# Nanobody Substitutions Against a Gelsolin-like Domain

Target, the gelsolin-like domain-containing protein from Thorarchaeota archaeon: MARGFELLEDGTHPAVEVKKESLQSTKVFCVVDNSTHSVYLWKGSQSGMRKQLAGALAATEIRLECGERFKVQAIDQGEEPPGFLSLFEVETV

Starting design, a nanobody (the binder), numbered in order along the chain shown: EVQLVESGGGLVQAGESLRLSCAASGSISYIFTMGWYRQPPGKQREGVAAINLQGVLRYAESVKGRFAISKANAKNTVYLQMNSLRPEDTAVYYCKVDLLNEDYWGQGTQVTVSS

The structures and binding effects described here are all computed predictions; none has been measured.

## Phe32Ser/Leu100Trp

The starting design is the first incumbent. Its Phe32, in the binding loop CDR1, packs against the target's Arg3 and Ala15. Its Leu100, in CDR3, sits against the target's Phe5, Val32, Glu65 and Cys66. What happens when Phe32 becomes a small polar serine and Leu100 a large aromatic tryptophan?

Result: The design is predicted to bind far more weakly, so the incumbent stays. The model finds no reliable placement for it, which leaves no new contacts to read. Serine probably gives up much of the greasy surface that Phe32 offered, but the two substitutions came together and their effects can't be separated.

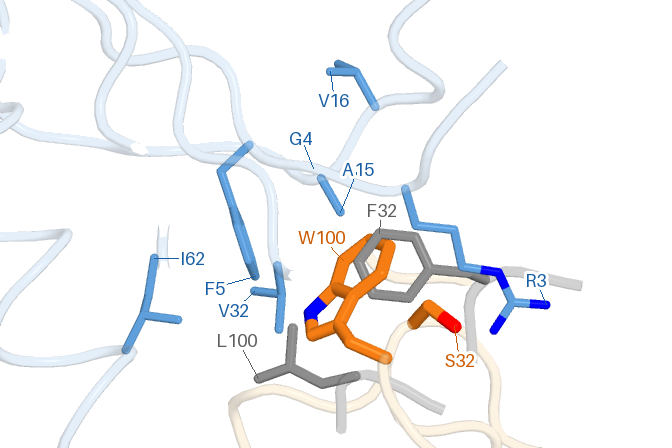
Close-up of Phe32Ser and Leu100Trp near target residues Arg3, Phe5, Ala15 and Val32, with the old side chains gray, the new ones orange and the target's residues blue. Dashes in these pictures mark polar contacts in a single prediction; some don't hold up in repeat predictions, and the text doesn't count them.

## Thr33Arg/Gln54Glu

Thr33, in CDR1, hydrogen-bonds to the target's Glu17. Gln54, in CDR2, has no steady contact with the target. How does binding respond when position 33 gains a positive charge and position 54 a negative one?

Result: This pair is predicted to strengthen binding, and it becomes the incumbent. Arg33 forms a salt bridge with the target's Glu17 and packs against its Thr92, while Glu54 only grazes Glu17. The opposite charges of Arg33 and Glu17 are a likely source of the gain, though no design here tests Arg33 alone.

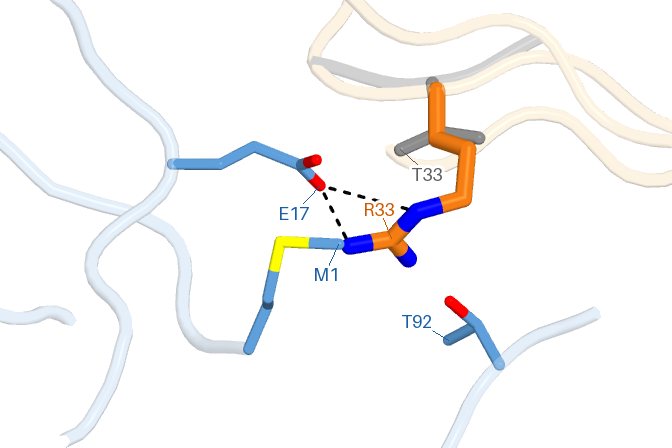
Close-up of Thr33Arg near target residues Met1, Glu17 and Thr92.

## Glu54Val

In the incumbent, Glu54 makes only marginal contact with the target's Glu17, a residue of like charge. Does a neutral, greasy valine do better or worse at this CDR2 position?

Result: The modelled interaction gets weaker, and Glu54 is kept. Val54 has no steady contact with the target. The contact lost was so slight that it hardly accounts for the drop, so the reason remains open.

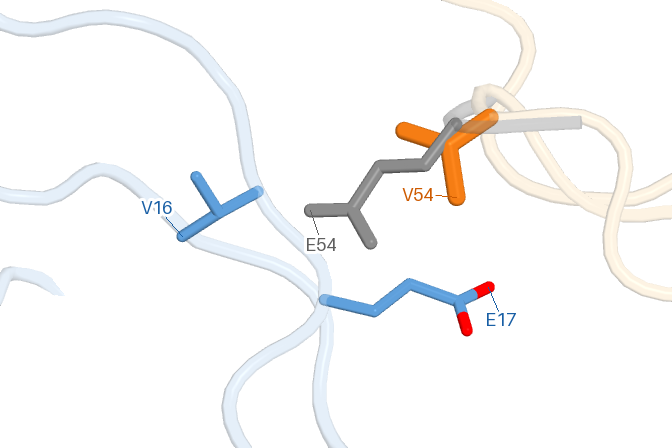
Close-up of Glu54Val near target residues Val16 and Glu17.

## Asp98Glu

Asp98, in CDR3, packs against the target's Arg3. Glutamate carries the same negative charge on a longer side chain. What does the extra length do?

Result: Predicted binding is about level with the incumbent's, and Asp98 stays. Glu98 still packs on the target's Arg3 and adds a salt bridge to it, but it also lies close to the target's Glu17, which has the same charge. Meanwhile Arg33 loses its salt bridge with Glu17. One attraction gained and another lost may roughly cancel.

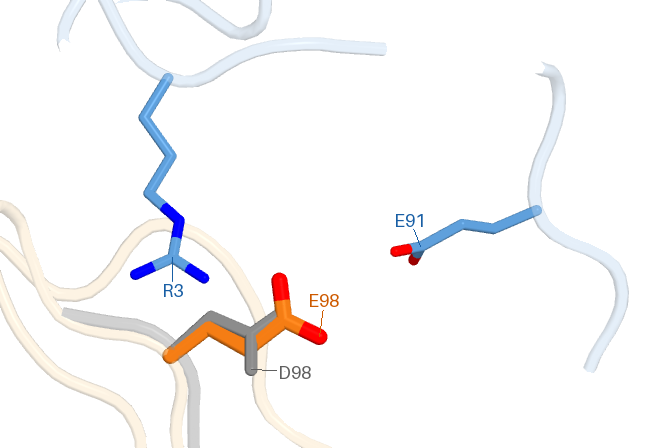
Close-up of Asp98Glu near target residues Arg3 and Glu91.

## Arg58Val/Leu100Ser

In the incumbent, Arg58 of CDR2 packs against the target's Val93. Leu100 packs on the target's Phe5, Val32 and Cys66, and its backbone hydrogen-bonds to Asn34. How does the complex fare with valine at 58 and serine at 100?

Result: This design is predicted to weaken binding by a wide margin, and neither substitution is carried forward. The model does not settle on a trustworthy arrangement. A small polar serine is probably a poor match for the greasy surroundings of Leu100, but Arg58Val changed at the same time and may share the blame.

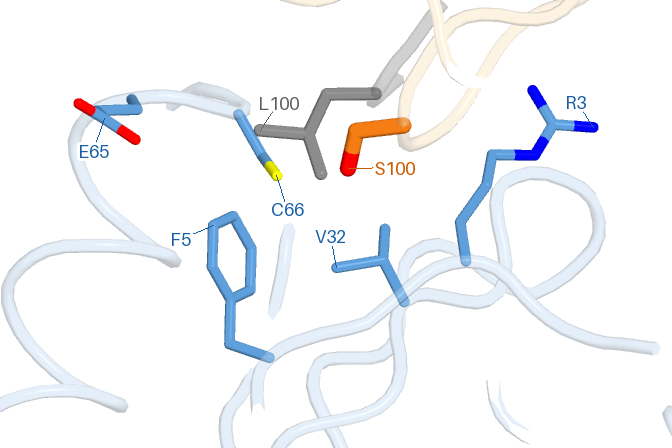
Close-up of Leu100Ser, laid onto the earlier design's pose, near target residues Phe5, Val32, Glu65 and Cys66.

## Ala50Leu

Ala50, in CDR2, only just reaches the target's Val93. Leucine is larger and equally nonpolar. Does filling more space here change the prediction?

Result: There is no clear change, and Ala50 remains. Leu50 does pack more fully against the target's Val93, as its size would suggest. Elsewhere, however, the binder's Arg33 now lies near the target's Arg3, and that closeness of like charges may offset the added contact.

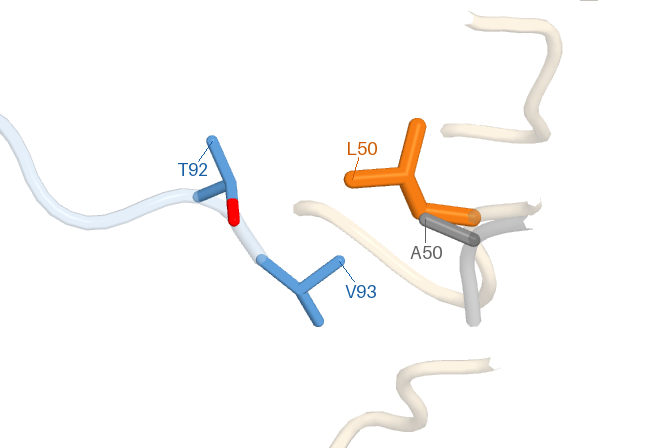
Close-up of Ala50Leu near target residues Thr92 and Val93.

## Phe32Ile/Glu102Pro

Phe32 of the incumbent packs on the target's Arg3, Gly4, Ala15 and Val16. Glu102, in CDR3, makes light contact with the target's Arg3, Asn34 and Arg69. What follows when isoleucine replaces the aromatic ring and proline replaces the glutamate?

Result: The modelled interaction gets much weaker, and the incumbent holds. Again the predicted placement is too uncertain for contacts to be read. Isoleucine is greasy but lacks the flat aromatic ring, and proline restricts the backbone; either could matter, and this design can't say which does.

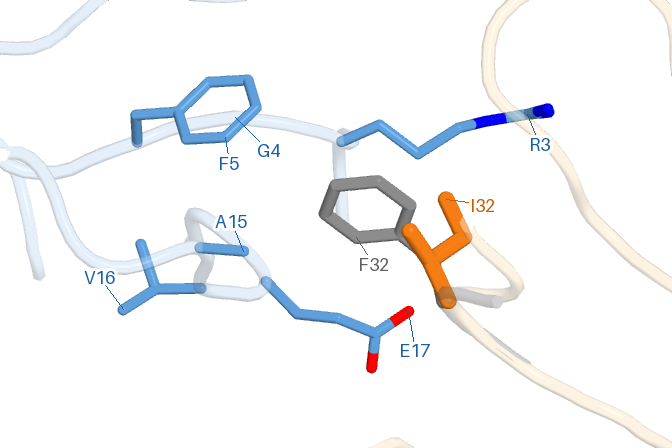
Close-up of Phe32Ile, laid onto the earlier design's pose, near target residues Arg3, Gly4, Ala15 and Val16.

## Asn101Leu/Glu102Arg

Asn101, in CDR3, packs on the target's Cys66 and Phe70. Its backbone hydrogen-bonds to the target's Asn34, and its side chain to the backbone of Cys66. Its neighbour Glu102 still touches Arg3, Asn34 and Arg69 lightly. Which way does binding move with leucine at 101 and arginine at 102?

Result: The design is predicted to bind more tightly and becomes the new incumbent. Leu101 keeps the backbone hydrogen bond to the target's Asn34 and packs on Asn34, Cys66 and Phe70, though the side-chain hydrogen bond is gone. Arg102 merely brushes Arg3, while Asp98 now forms a salt bridge with that residue. Leu100 gives up its backbone hydrogen bond to Asn34 and its packing on Cys66. A greasy side chain plausibly suits Phe70 and Cys66, but the gain belongs to the pair.

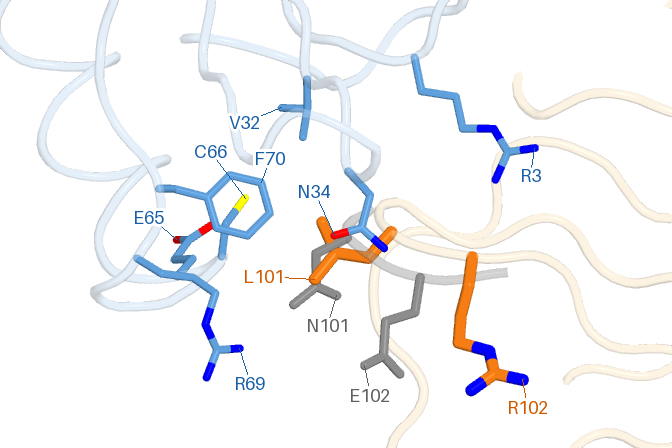
Close-up of Asn101Leu and Glu102Arg near target residues Arg3, Asn34, Cys66 and Phe70.

## Leu53Val

Leu53, in CDR2, packs against the target's Ala15 and Val16. Valine is also greasy, but smaller. Is the trimmed side chain a help or a hindrance?

Result: Binding is predicted to be stronger, and Val53 joins the incumbent. It touches the same two target residues as before. Glu54 now packs on the target's Val16, while Tyr30 of CDR1 loses its contact with Ala15. The smaller side chain may simply fit better, although the contacts offer only modest support for that.

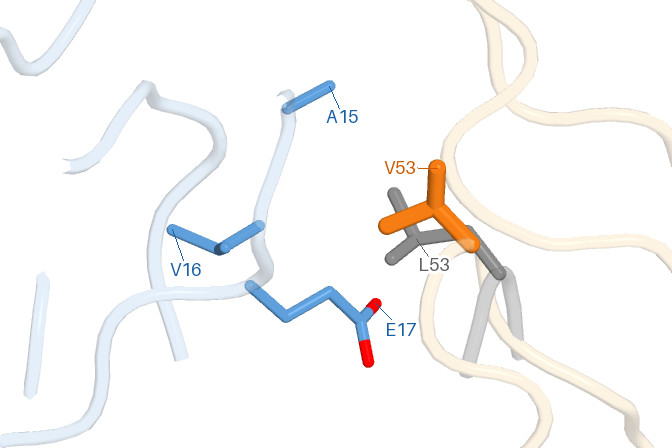
Close-up of Leu53Val near target residues Ala15, Val16 and Glu17.

## Asp98Trp/Leu100Gln

Asp98 now both packs on the target's Arg3 and forms a salt bridge with it. Leu100 packs on the target's Phe5 and Val32. What becomes of binding with a bulky, uncharged tryptophan at 98 and a polar glutamine at 100?

Result: Binding is predicted to be far weaker, and both old residues stay. No dependable pose emerges. The design loses the negative charge facing Arg3 as well as the greasy side chain facing Phe5 and Val32, and either loss could be costly.

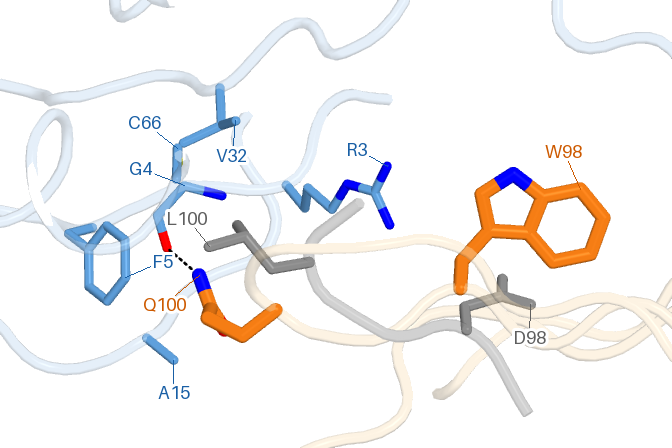
Close-up of Asp98Trp and Leu100Gln near target residues Arg3, Phe5 and Val32.

## Asp98Gly

Here Asp98 changes alone, from the same incumbent, in which it packs on the target's Arg3 and pairs with its charge. Glycine has no side chain beyond a hydrogen. How much rests on this one position?

Result: The substitution is predicted to weaken binding greatly, so Asp98 is retained. The model can't place the complex with any assurance. The likely reason is the loss of the negative charge that answers the positive charge of Arg3.

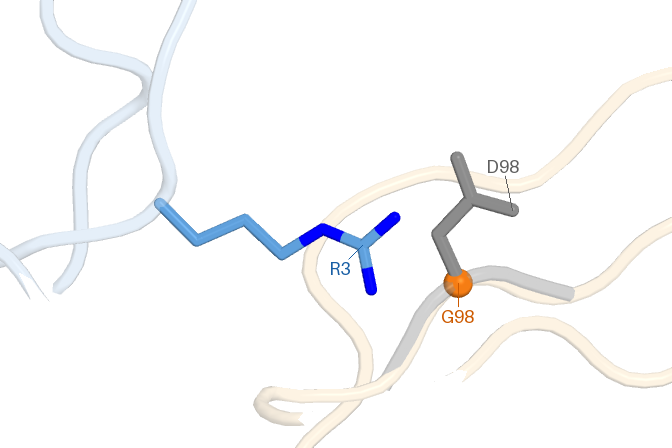
Close-up of Asp98Gly, laid onto the earlier design's pose, near target residue Arg3.

## Val53Ile/Glu54Phe

Val53 packs on the target's Ala15 and Val16, and Glu54 on Val16. Both substitutions add greasy bulk to CDR2. Does more bulk mean a better interface?

Result: The modelled interaction gets far weaker, and the incumbent is unchanged. Yet Ile53 keeps both contacts, Phe54 packs on the target's Val16 and Glu17, and Tyr30 regains Ala15. The listed contacts don't explain the loss, nor do they show which substitution causes it.

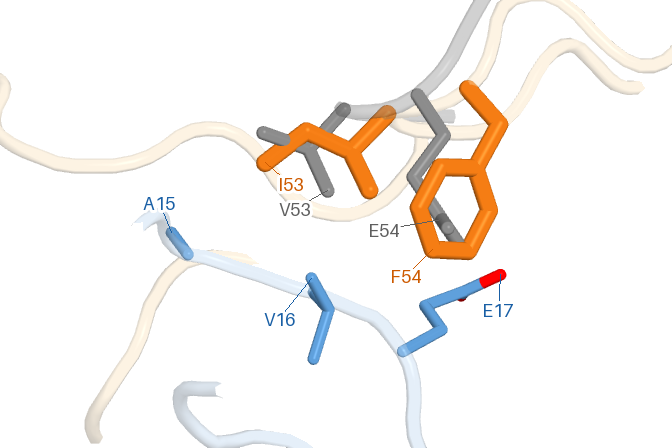
Close-up of Val53Ile and Glu54Phe near target residues Ala15, Val16 and Glu17.

## Val53Thr

Threonine is close to valine in size but carries a hydroxyl group. With Val53 packed on the target's Ala15 and Val16, what does that added polarity do?

Result: Weaker binding is predicted, and Val53 stays. Thr53 gains a side-chain hydrogen bond to the backbone of the target's Ala15 and still packs on Val16, but no longer packs on Ala15. The new hydrogen bond probably doesn't repay the loss of greasy contact.

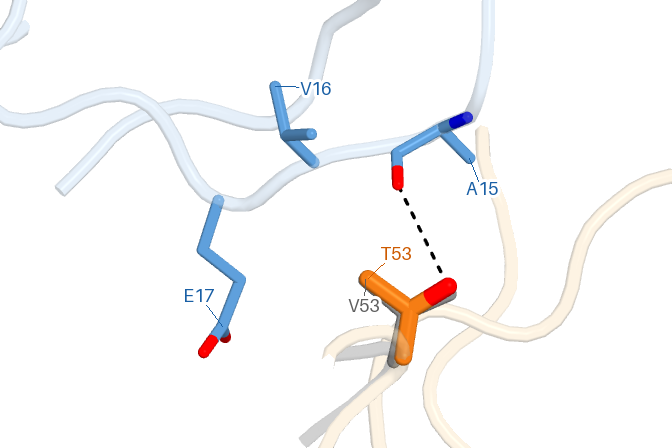
Close-up of Val53Thr near target residues Ala15, Val16 and Glu17.

## Arg58Gly/Leu101Val

Arg58 packs on the target's Val93 but lies near Lys19, which is also positive. Leu101 packs on the target's Asn34, Cys66 and Phe70, with a backbone hydrogen bond to Asn34. Where does the balance fall when both side chains shrink?

Result: The prediction barely moves, and the incumbent remains. Gly58 only skims Val93. Val101 keeps the backbone hydrogen bond and the packing on Cys66 and Phe70. Tyr30 gains contact with Ala15, and Leu100 with Glu65 and Cys66. Relief from the like charge of Lys19 may offset some lost packing.

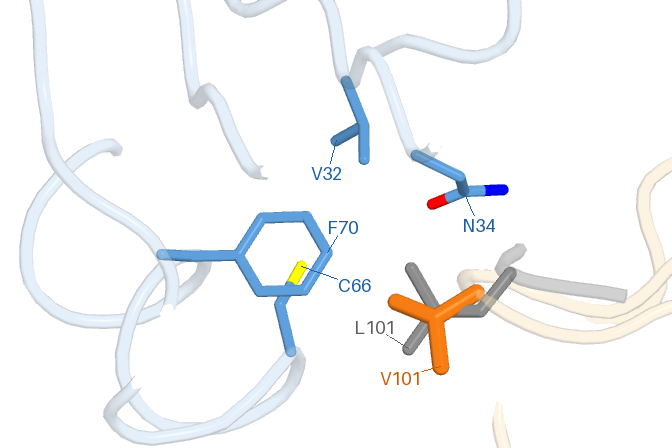
Close-up of Leu101Val near target residues Val32, Asn34, Cys66 and Phe70.

## Phe32Trp

Phe32 packs on the target's Arg3, Gly4, Ala15 and Val16. Tryptophan keeps the aromatic character but is larger. Is there anything to gain from the extra size?

Result: The design is predicted to bind more weakly, and Phe32 is kept. On paper Trp32 does more: it packs on the target's Arg3, Gly4, Phe5, Ala15 and Glu17, and its side chain hydrogen-bonds to the backbone of Gly4 and Val16. Leu100, however, loses its packing on Phe5. The larger ring may disturb its neighbours, but the contacts alone don't settle the matter.

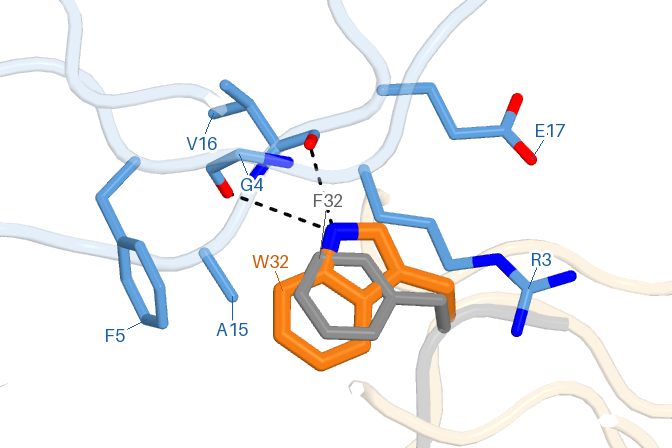
Close-up of Phe32Trp near target residues Arg3, Phe5, Ala15 and Val16.

## Glu54Arg/Asp98Gly

Glu54 packs on the target's Val16, and Asp98 holds its salt bridge with Arg3. What results from reversing the charge at 54 while removing the side chain at 98?

Result: Binding is predicted to be much weaker, and the incumbent stands. The binder shifts on the target. Arg54 forms a salt bridge with the target's Glu6 and Arg33 one with Glu91, but Asn52 loses its hydrogen bond to Glu17 and Gly98 scarcely meets Arg3. The new salt bridges evidently don't compensate in the model; Asp98Gly alone was already predicted to be very costly.

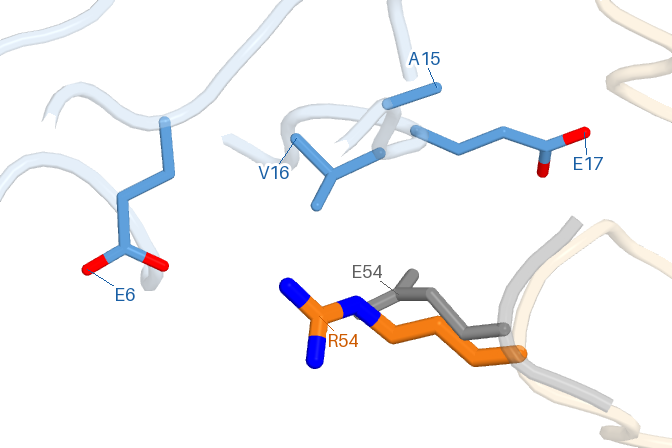
Close-up of Glu54Arg near target residues Glu6, Val16 and Glu17.

## The Final Design

The best design overall is the incumbent established by Leu53Val. It carries Thr33Arg, Leu53Val, Gln54Glu, Asn101Leu and Glu102Arg, and is predicted to bind far more tightly than the starting design.

Final design: EVQLVESGGGLVQAGESLRLSCAASGSISYIFRMGWYRQPPGKQREGVAAINVEGVLRYAESVKGRFAISKANAKNTVYLQMNSLRPEDTAVYYCKVDLLLRDYWGQGTQVTVSS

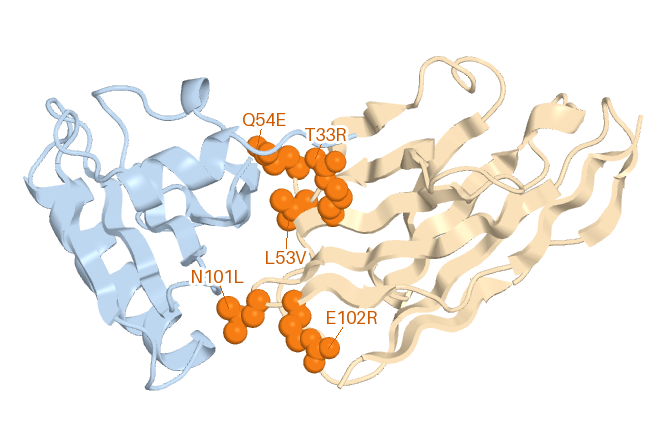
The whole final complex, with the target pale blue, the binder pale orange and the side chains that differ from the start shown as orange spheres.

## What This Target Wants from a Binder

The predictions favor a negative charge at binder position 98, facing the target's Arg3. Aspartate and glutamate come out about level, while glycine alone is very costly. Position 33 appears to suit a positive charge facing the target's Glu17, though arginine was tried only alongside Glu54.

Greasy side chains matter in between. Phenylalanine is favored at 32: tryptophan alone is weaker, and serine and isoleucine appear only in poor paired designs. Valine is the best residue tried at 53, ahead of leucine and threonine. Leucine looks right at 100, where every replacement came with another change and fared badly. At 101, leucine arrived in a successful pair, and valine held level beside Gly58.

Glutamate is favored over valine at 54, for reasons the contacts leave unclear. Positions 50 and 58 show no firm preference.

What to avoid, then, is losing the acid at 98, putting polar groups in the greasy patches, or assuming that more bulk or more contacts must mean tighter predicted binding.